Substitutions in a nanobody designed against a Pseudoalteromonas lipoprotein

The target was a Pseudoalteromonas lipoprotein, or possibly one domain of it: MKKCLFFSLFPFFIFGCATPYKPNGMGGGYDDWKLGEGLYRVAFHGNGHSTKQQVNDYWHRRSSELCNGDYEVLEVHKTVSVMGISGELSSSLSVNQEAEIPIQIGKIQCL

The binder started as this nanobody: QVQLQESGGGLVQAGGSLRLSCTASGRLSGSGITGWFRQAPGKEREFVATVDLELPITDYADSVKGRFTISRDNAKNTVYLQMNSLKPEDTAVYYCAARPFPGAGPGGRGQYWGQGTQVTVSS

This is the structural model for those sequences.
């Protein structure tokens, strides 16, 4: 359940779910792995409504949290994943849409 | 739920080579890390090498760069670690680690470890 539903309160119905800041799962989120002392691989996955800027901001937010402060960015890769959104309008007709899901993956060293 | 099975460990003389395999029984995260960690007796488990499941992004511990190569075969749900120019210092239990496919049910985030495979490098 994405946070968009807790904001399903009219009148600010959210047409596009806010990009959730949570561990990765349905609707996106962060992944991180400790690679060594103060060294992390960090990823943030958006959803079909995320912008690259939102994903970048959350990637840096997670990085800062892991380091409890400043860090050096060693690598960053920004890409998209294409998600097909399908619906069936009739027994002989389907609707397919593609959403570009922004993803940011990198490596950081805590300072 | 993902289960990881390592293979390819064993005893080898210094300078030799081994190839470790890690096969997953379930769908792995398309955006996650999969790779290898190792633990020598009396030491903490340490990162060895990782590969992204979609992108050509790899990372190596400094101690293995140039000697170890990680690769993946997505059709076989398998990650390989080719270990060349092995040294006694590489002796450890090697563990495969992976994350589940994103979107797996509530609380479906976890990091899975295999049972480990022993690599012993004699001088």
């Amino acid at each position: 359940m994405k946070k968009c539903l807790f904001f399903s309160l009219f009148p600010f119905f959210i047409f596009g779910c806010a990009t959730p800041y949570k561990p990765n799962g349905m609707g996106g989120g962060y992944d991180d792995w400790k690679l060594g002392e103060g060294l992390y691989r960090v990823a943030f996955h958006g959803n079909g409504h995320s912008t690259k800027q939102q994903v970048n901001d959350y990637w840096h937010r997670r990085s800062s949290e892991l380091c409890n402060g400043d860090y050096e960015v060693l690598e960053v890769h920004k890409t998209v994943s294409v998600m097909g959104i399908s619906g069936e309008l009739s027994s002989s007709l389907s609707v397919n849409q593609e959403a570009e899901i922004p993803i940011q993956i990198g490596k950081i060293q805590c300072l | 739920q993902v289960q990881l099975q390592e293979s390819g460990g064993g005893l080898v003389q210094a300078g030799g080579s081994l190839r470790l395999s890690c096969t997953a029984s379930g769908r792995l995260s398309g955006s996650g890390i999969t790779g290898w960690f190792r633990q020598a007796p009396g030491k903490e488990r340490e990162f060895v090498a990782t590969v992204d499941l979609e992108l050509p992004i790899t990372d190596y511990a400094d101690s293995v760069k140039g000697r170890f190569t990680i690769s993946r075969d997505n059709a076989k749900n398998t990650v390989y670690l080719q270990m060349n120019s092995l040294k006694p210092e590489d002796t450890a239990v090697y563990y495969c680690a992976a994350r589940p496919f994103p979107g797996a049910g509530p609380g479906g985030r976890g990091q899975y470890w295999g049972q480990g495979t022993q690599v012993t490098v004699s001088s």

The site lay mostly on the target's strands. It offered aromatic and nonpolar surface at W33, L35, I103 and I105, among the charged residues D31, D32, R41, E75 and K107, with N24 on a nearby loop. The nanobody met it with all three CDR loops and part of its framework. Residues are numbered sequentially along each chain, not by an antibody scheme.

All structures and effects on binding were computed by a model, not measured. Each mutant was built on and compared with the running best, initially the starting design.

The first mutant carried I33→L in CDR1, where isoleucine rested against the target's W33 and R41. Predicted affinity was essentially unchanged, and the substitution was not kept. Leucine touched the same two residues, although the pose shifted. The two side chains are isomers, so rearranging the same nonpolar bulk apparently offered no advantage.

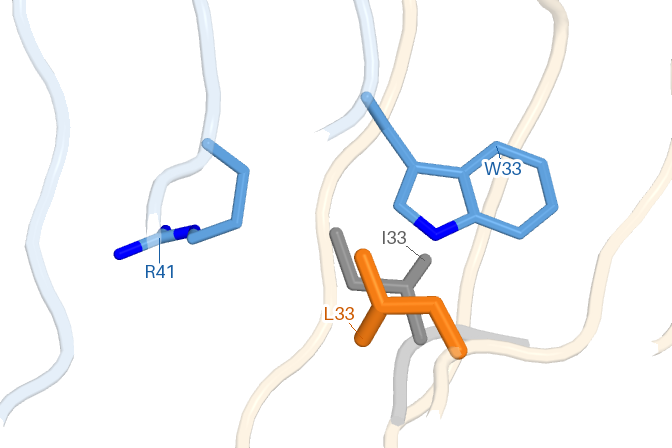
I33→L beside target W33 and R41, with the old side chain in gray, the new one in orange and target residues in blue. Each close-up shows one of several predicted models, with close polar atoms joined by dashes; only those that persist from model to model count as bonds in the text.

In CDR2, L55→Y replaced a leucine that lay against target T79. This made no real difference to predicted affinity, and leucine stayed. Tyrosine reached target H45, S81 and I103 instead, and the backbone of binder Y60 gained a hydrogen bond to target K107. The new contacts may simply have compensated for the old one.

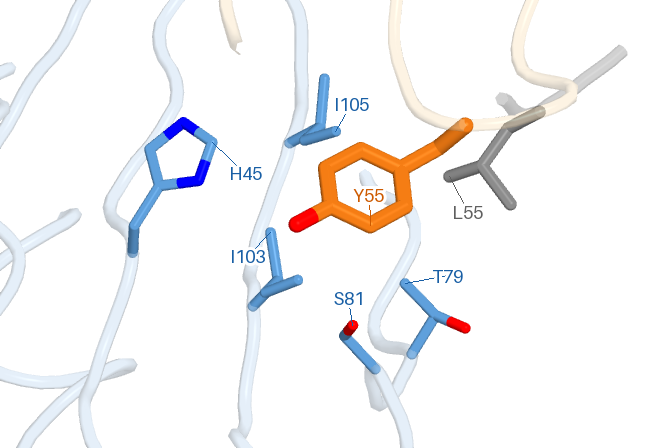
L55→Y with target H45, T79, S81, I103 and I105.

The next mutant paired R99→Y with G103→L in CDR3. R99 formed a salt bridge with target D31, hydrogen-bonded to the backbone of D32 and leaned on W33, while G103 only grazed target G25. Predicted affinity held level, and neither substitution was retained. Tyrosine lost the salt bridge but preserved the hydrogen bond and the W33 contact, and both new side chains lay against D32. Added packing may have offset the lost charge pair.

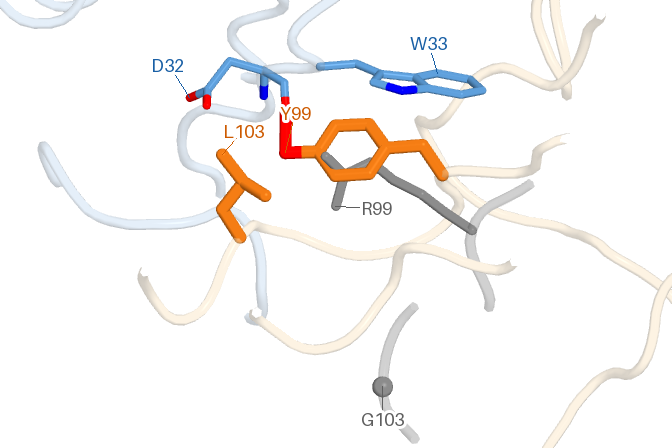
R99→Y and G103→L near target D32 and W33, with the old binder laid onto the new pose.

P102→N exchanged a CDR3 proline that only brushed target N24. There was no appreciable change in predicted affinity, so proline remained. Asparagine made the same marginal contact, suggesting that its amide found no useful partner at this edge of the site.

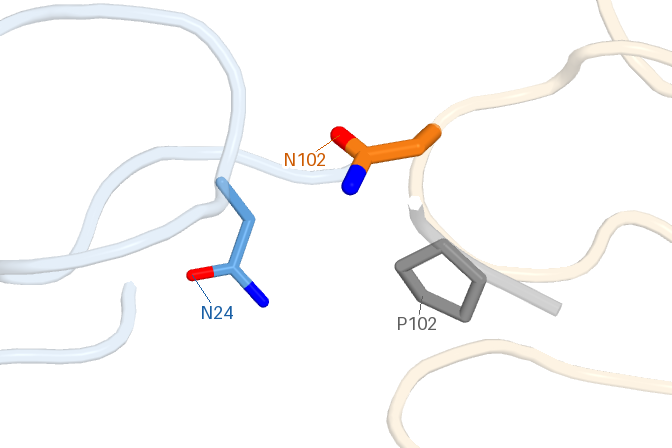
P102→N near target N24, with the old binder superposed on the new pose.

S31→L in CDR1 came together with I57→N in CDR2. The serine lightly touched target N24 and H45, and the isoleucine sat against target H77 and I105. Predicted affinity decreased sharply, and the pair was dropped. The mutant could not be placed reliably on the target, leaving no new contacts to interpret. Putting a polar amide against nonpolar I105 was a plausible cost, but the extra bulk at binder position 31 could also have been responsible.

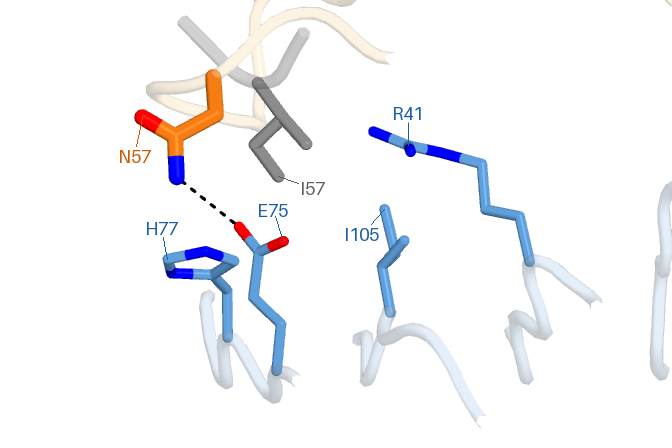
I57→N with target R41, E75, H77 and I105.

P100→L altered a CDR3 residue with no consistent contact with the target. Predicted affinity increased, and this mutant became the running best. Leucine made no consistent contact either. Elsewhere, binder F47 gained a backbone-to-backbone hydrogen bond with target L35, while binder I57 lost its contact with I105 and binder R99 its salt bridge with D31. These contacts did not clearly explain the gain. Proline restricts the backbone, so replacing it may have let the loop settle more favorably.

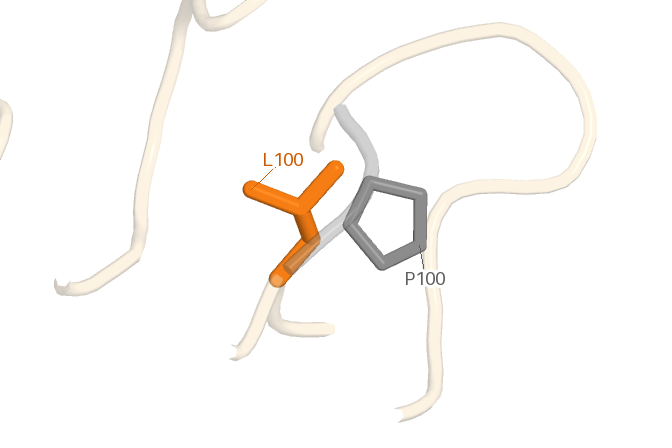
P100→L, with the old binder laid onto the new pose and no target residue near enough to draw.

With L100 in place, F101→I changed the adjacent phenylalanine, which lay against target D31. Predicted affinity stayed about the same, and phenylalanine was retained. Isoleucine touched target N24 as well as D31, so an aromatic ring did not seem essential here.

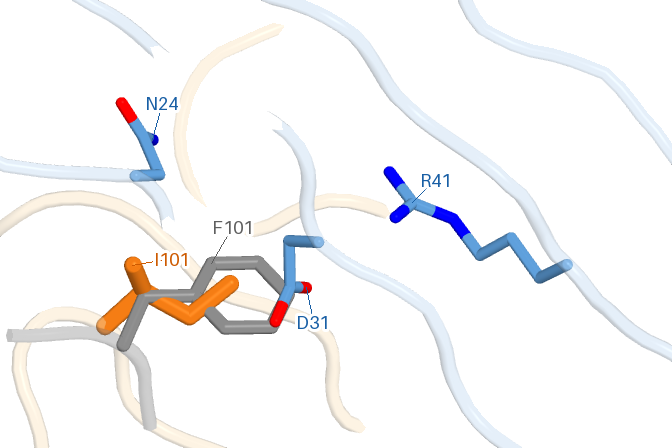
F101→I with target N24, D31 and R41.

F101→I then appeared alongside D59→Y in CDR2. While F101 touched target D31, D59 formed a salt bridge with target K107 and sat near the like charge of E75. The combination decreased predicted affinity and was set aside. Tyrosine spread across target R41, E75, I105, G106 and K107 and hydrogen-bonded to the G106 backbone, and I101 again touched N24 and D31. Binder R99 regained its salt bridge with D31, but binder Q111 lost contact with W33. Because F101→I alone had been neutral, D59→Y was the likelier cause: broader packing apparently did not make up for the charge pair with K107.

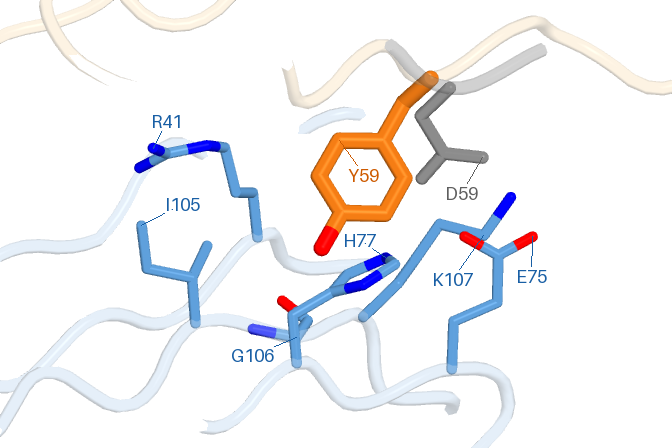
D59→Y with target R41, E75, H77, I105, G106 and K107.

P102→E introduced a negative charge where proline now skimmed target N24 and D31. Predicted affinity was little altered, and the running best stood. Glutamate only grazed target N24 and G25. Binder S31 gained hydrogen bonds to N24 and D31, and binder I57 recovered its contact with I105, a reminder that extra contacts in a model need not bring a net benefit.

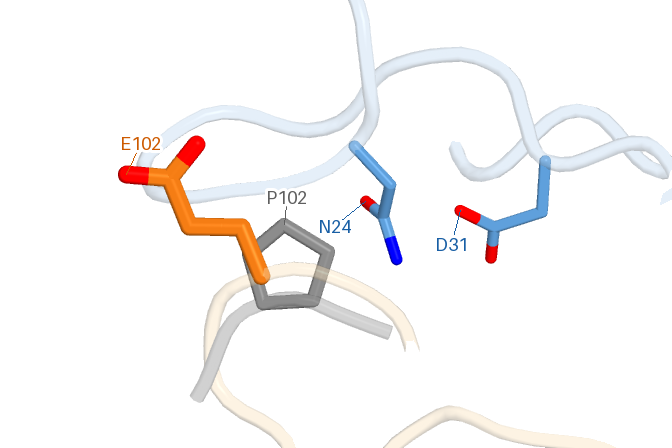
P102→E near target N24 and D31.

I33→V shortened by one carbon the CDR1 side chain that lay against target W33 and R41. A large increase in predicted affinity followed, and V33 joined L100 in the running best. Valine kept both contacts. Binder S31 gained a hydrogen bond to target D31, while the backbone hydrogen bond between binder F47 and target L35 disappeared. Since leucine, as large as isoleucine, had made no difference, size probably mattered: a smaller residue may have fitted more easily against those two bulky target side chains.

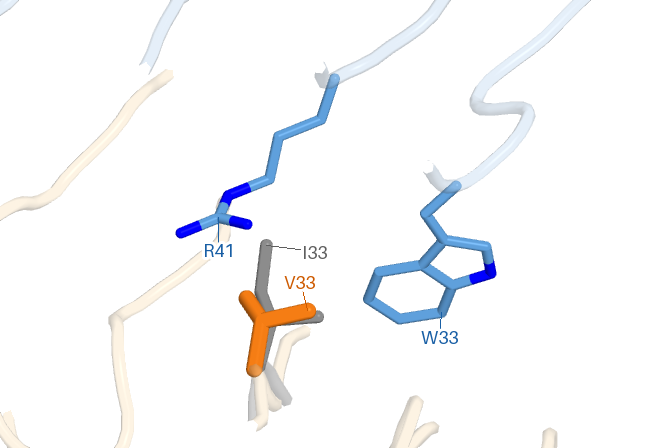
I33→V beside target W33 and R41.

The next mutant combined V33→A with P102→G. Valine was in contact with target W33 and R41, and proline lay at the fringe of target N24 and G25. Predicted affinity increased, and both substitutions were carried forward. Alanine still reached W33 and R41, whereas glycine had no persistent target contact. This was consistent with a preference for a small residue at binder position 33, but a more flexible CDR3 could equally have helped, and neither substitution was tested alone.

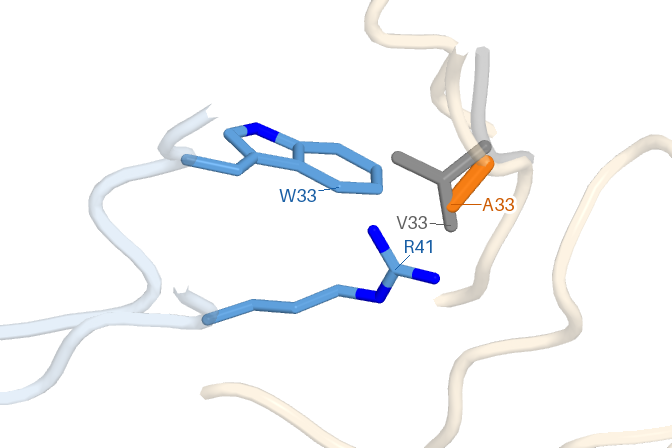
V33→A beside target W33 and R41.

E54→L replaced a CDR2 glutamate that had no stable partner on the target. It left predicted affinity roughly where it was and was not adopted. Leucine found no partner either, probably because this position lay outside the interface. Binder F47 lost contact with target L39 and K107, and binder Q111 with W33, at no evident cost.

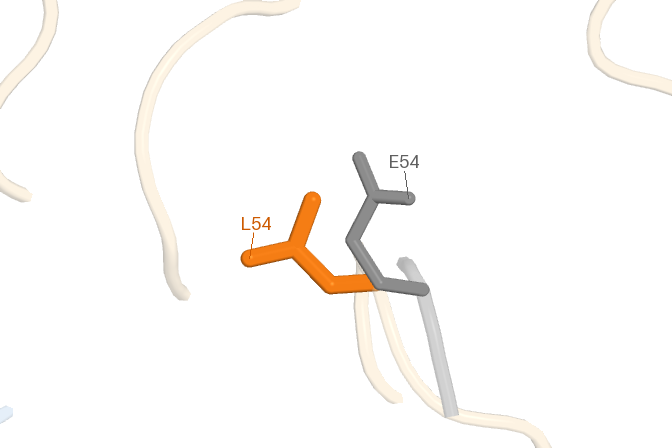
E54→L, with no target residue near enough to draw.

A33→V was then coupled with G110→W in CDR3. Alanine touched target W33 and R41, while glycine did not regularly touch the target. Predicted affinity decreased greatly, and the mutant was discarded. The nanobody adopted a different pose, with both W110 and V33 against target W33 and with V33 no longer reaching R41. Valine had been well tolerated earlier, which suggested that the bulky tryptophan displaced the binder, although its effect was not isolated.

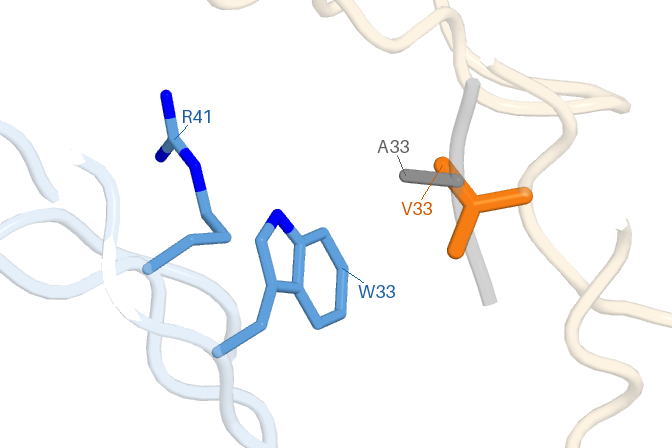
A33→V beside target W33 and R41.

Two CDR2 side chains were trimmed in T50→S and I57→T. T50 rested on target W33, and I57 on target H77 and I105. The result was a large decrease in predicted affinity, so neither was kept. Serine scarcely reached W33, T57 still met H77 and I105, and binder F47 lost contact with target L39 and K107. Both substitutions removed nonpolar surface and probably loosened the packing, but their shares of the loss could not be separated.

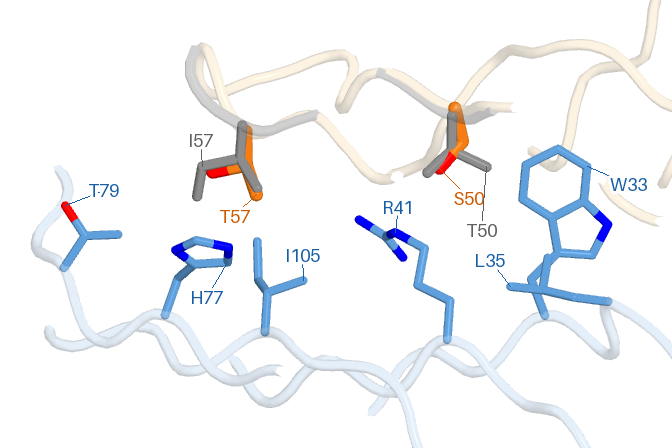
I57→T and T50→S with target W33, L35, R41, H77, T79 and I105.

R99→H changed the CDR3 arginine, which by this stage lay against target W33 without its original salt bridge. Predicted affinity hardly moved, and arginine stayed. Histidine also rested on W33, although binder Q111 lost its hydrogen bond and packing there. As with tyrosine earlier, covering the tryptophan seemed to matter more than carrying a positive charge.

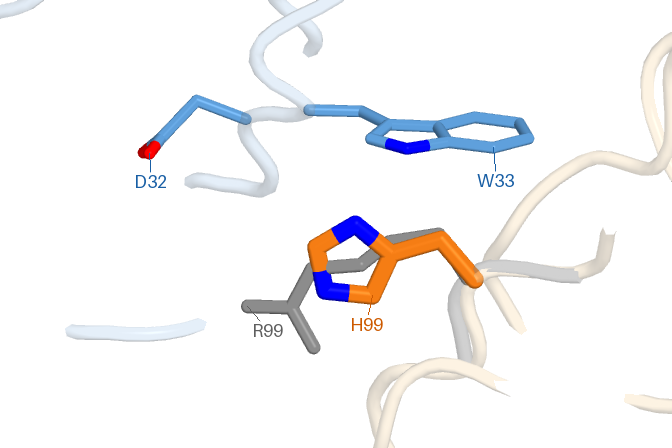
R99→H near target D32 and W33.

G35→E added an acidic side chain at the end of CDR1, where glycine just reached target W33. Predicted affinity decreased steeply, and glycine was kept. No reliable pose emerged to show why. A likely explanation was that glutamate had no room beside the tryptophan, or that its charge would have been buried without a partner.

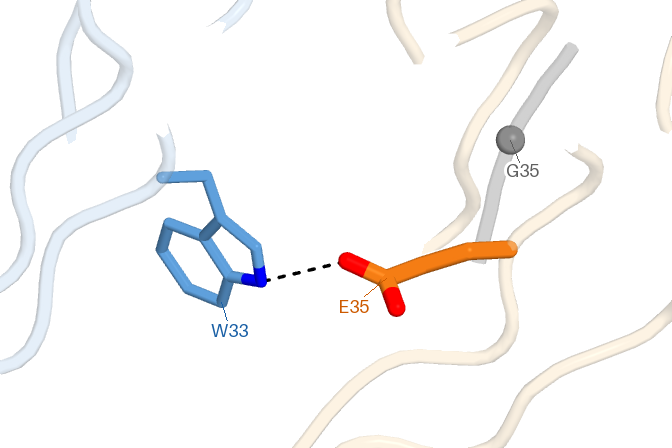
G35→E near target W33.

Another mutant combined G35→V with D59→K, replacing both the glycine beside target W33 and the aspartate paired with target K107. This greatly decreased predicted affinity and was rejected. Again the binding pose was uncertain. Valine could have crowded the same space as glutamate, and lysine would have turned an attraction to K107 into a repulsion. Either might have sufficed.

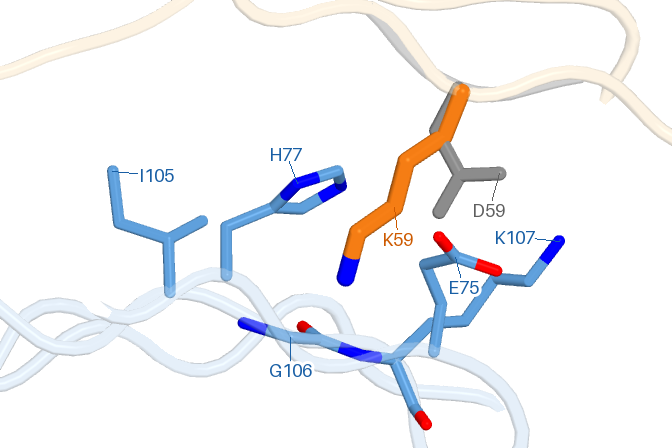
D59→K with target E75, H77, I105, G106 and K107, the mutant laid onto the earlier design's pose.

T34→R in CDR1 was paired with F101→Y in CDR3. The threonine made glancing contact with target W33, and the phenylalanine lay across target D31 and D32. Predicted affinity decreased by a wide margin, leaving the running best unchanged. Arginine still hardly touched W33, while tyrosine kept D31 but traded D32 for target A43, H45 and I105. Binder F47 lost contact with K107, and binder Q111 its hydrogen bond to W33. The long arginine or the relocated ring may have disturbed the loops, but the pair did not reveal which.

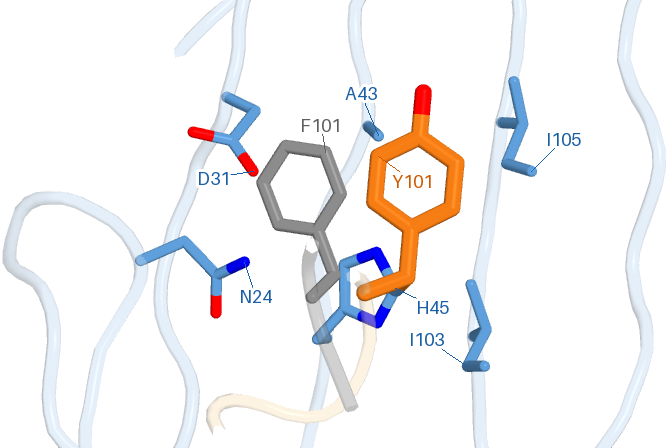
F101→Y with target N24, D31, A43, H45, I103 and I105, the old binder laid onto the new pose.

The best design overall carried I33→A, P100→L and P102→G. It had a confidently modelled interface and far higher predicted affinity than the start. Its sequence was: QVQLQESGGGLVQAGGSLRLSCTASGRLSGSGATGWFRQAPGKEREFVATVDLELPITDYADSVKGRFTISRDNAKNTVYLQMNSLKPEDTAVYYCAARLFGGAGPGGRGQYWGQGTQVTVSS

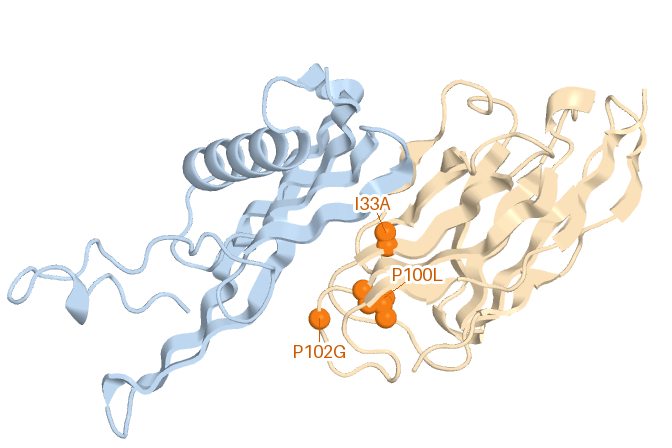
The whole final complex, with the target in pale blue, the binder in pale orange and side chains that differ from the start as orange spheres.

The predictions favored a binder that closely surrounded target W33. In the final design, binder A33, F37, T50, A97, R99 and Q111 all lay against that tryptophan, and Q111 also hydrogen-bonded to it. Nonpolar binder residues extended the interface, with F47 on target L35, L39 and K107, L55 on I103, I57 on H77 and I105, and F101 on D31 and D32. Binder D52 and D59 formed salt bridges with target R41 and K107, respectively. Binder S31 hydrogen-bonded to target N24 and D31, and binder R109 to the N24 backbone.

On the binder, the predictions favored a small nonpolar residue at 33, glycine at 35 and an acid at 59. They also supported keeping threonine at 50 and isoleucine at 57, though only through paired substitutions. Leucine was preferred to proline at 100, perhaps for the shape of the loop, while positions 54, 55, 99 and 102 tolerated the alternatives tried. The changes to avoid, as far as the predictions could separate them, were added bulk or charge at 34, 35 and 110 near target W33, reduced nonpolar packing at 50 and 57, and loss of the negative charge facing target K107.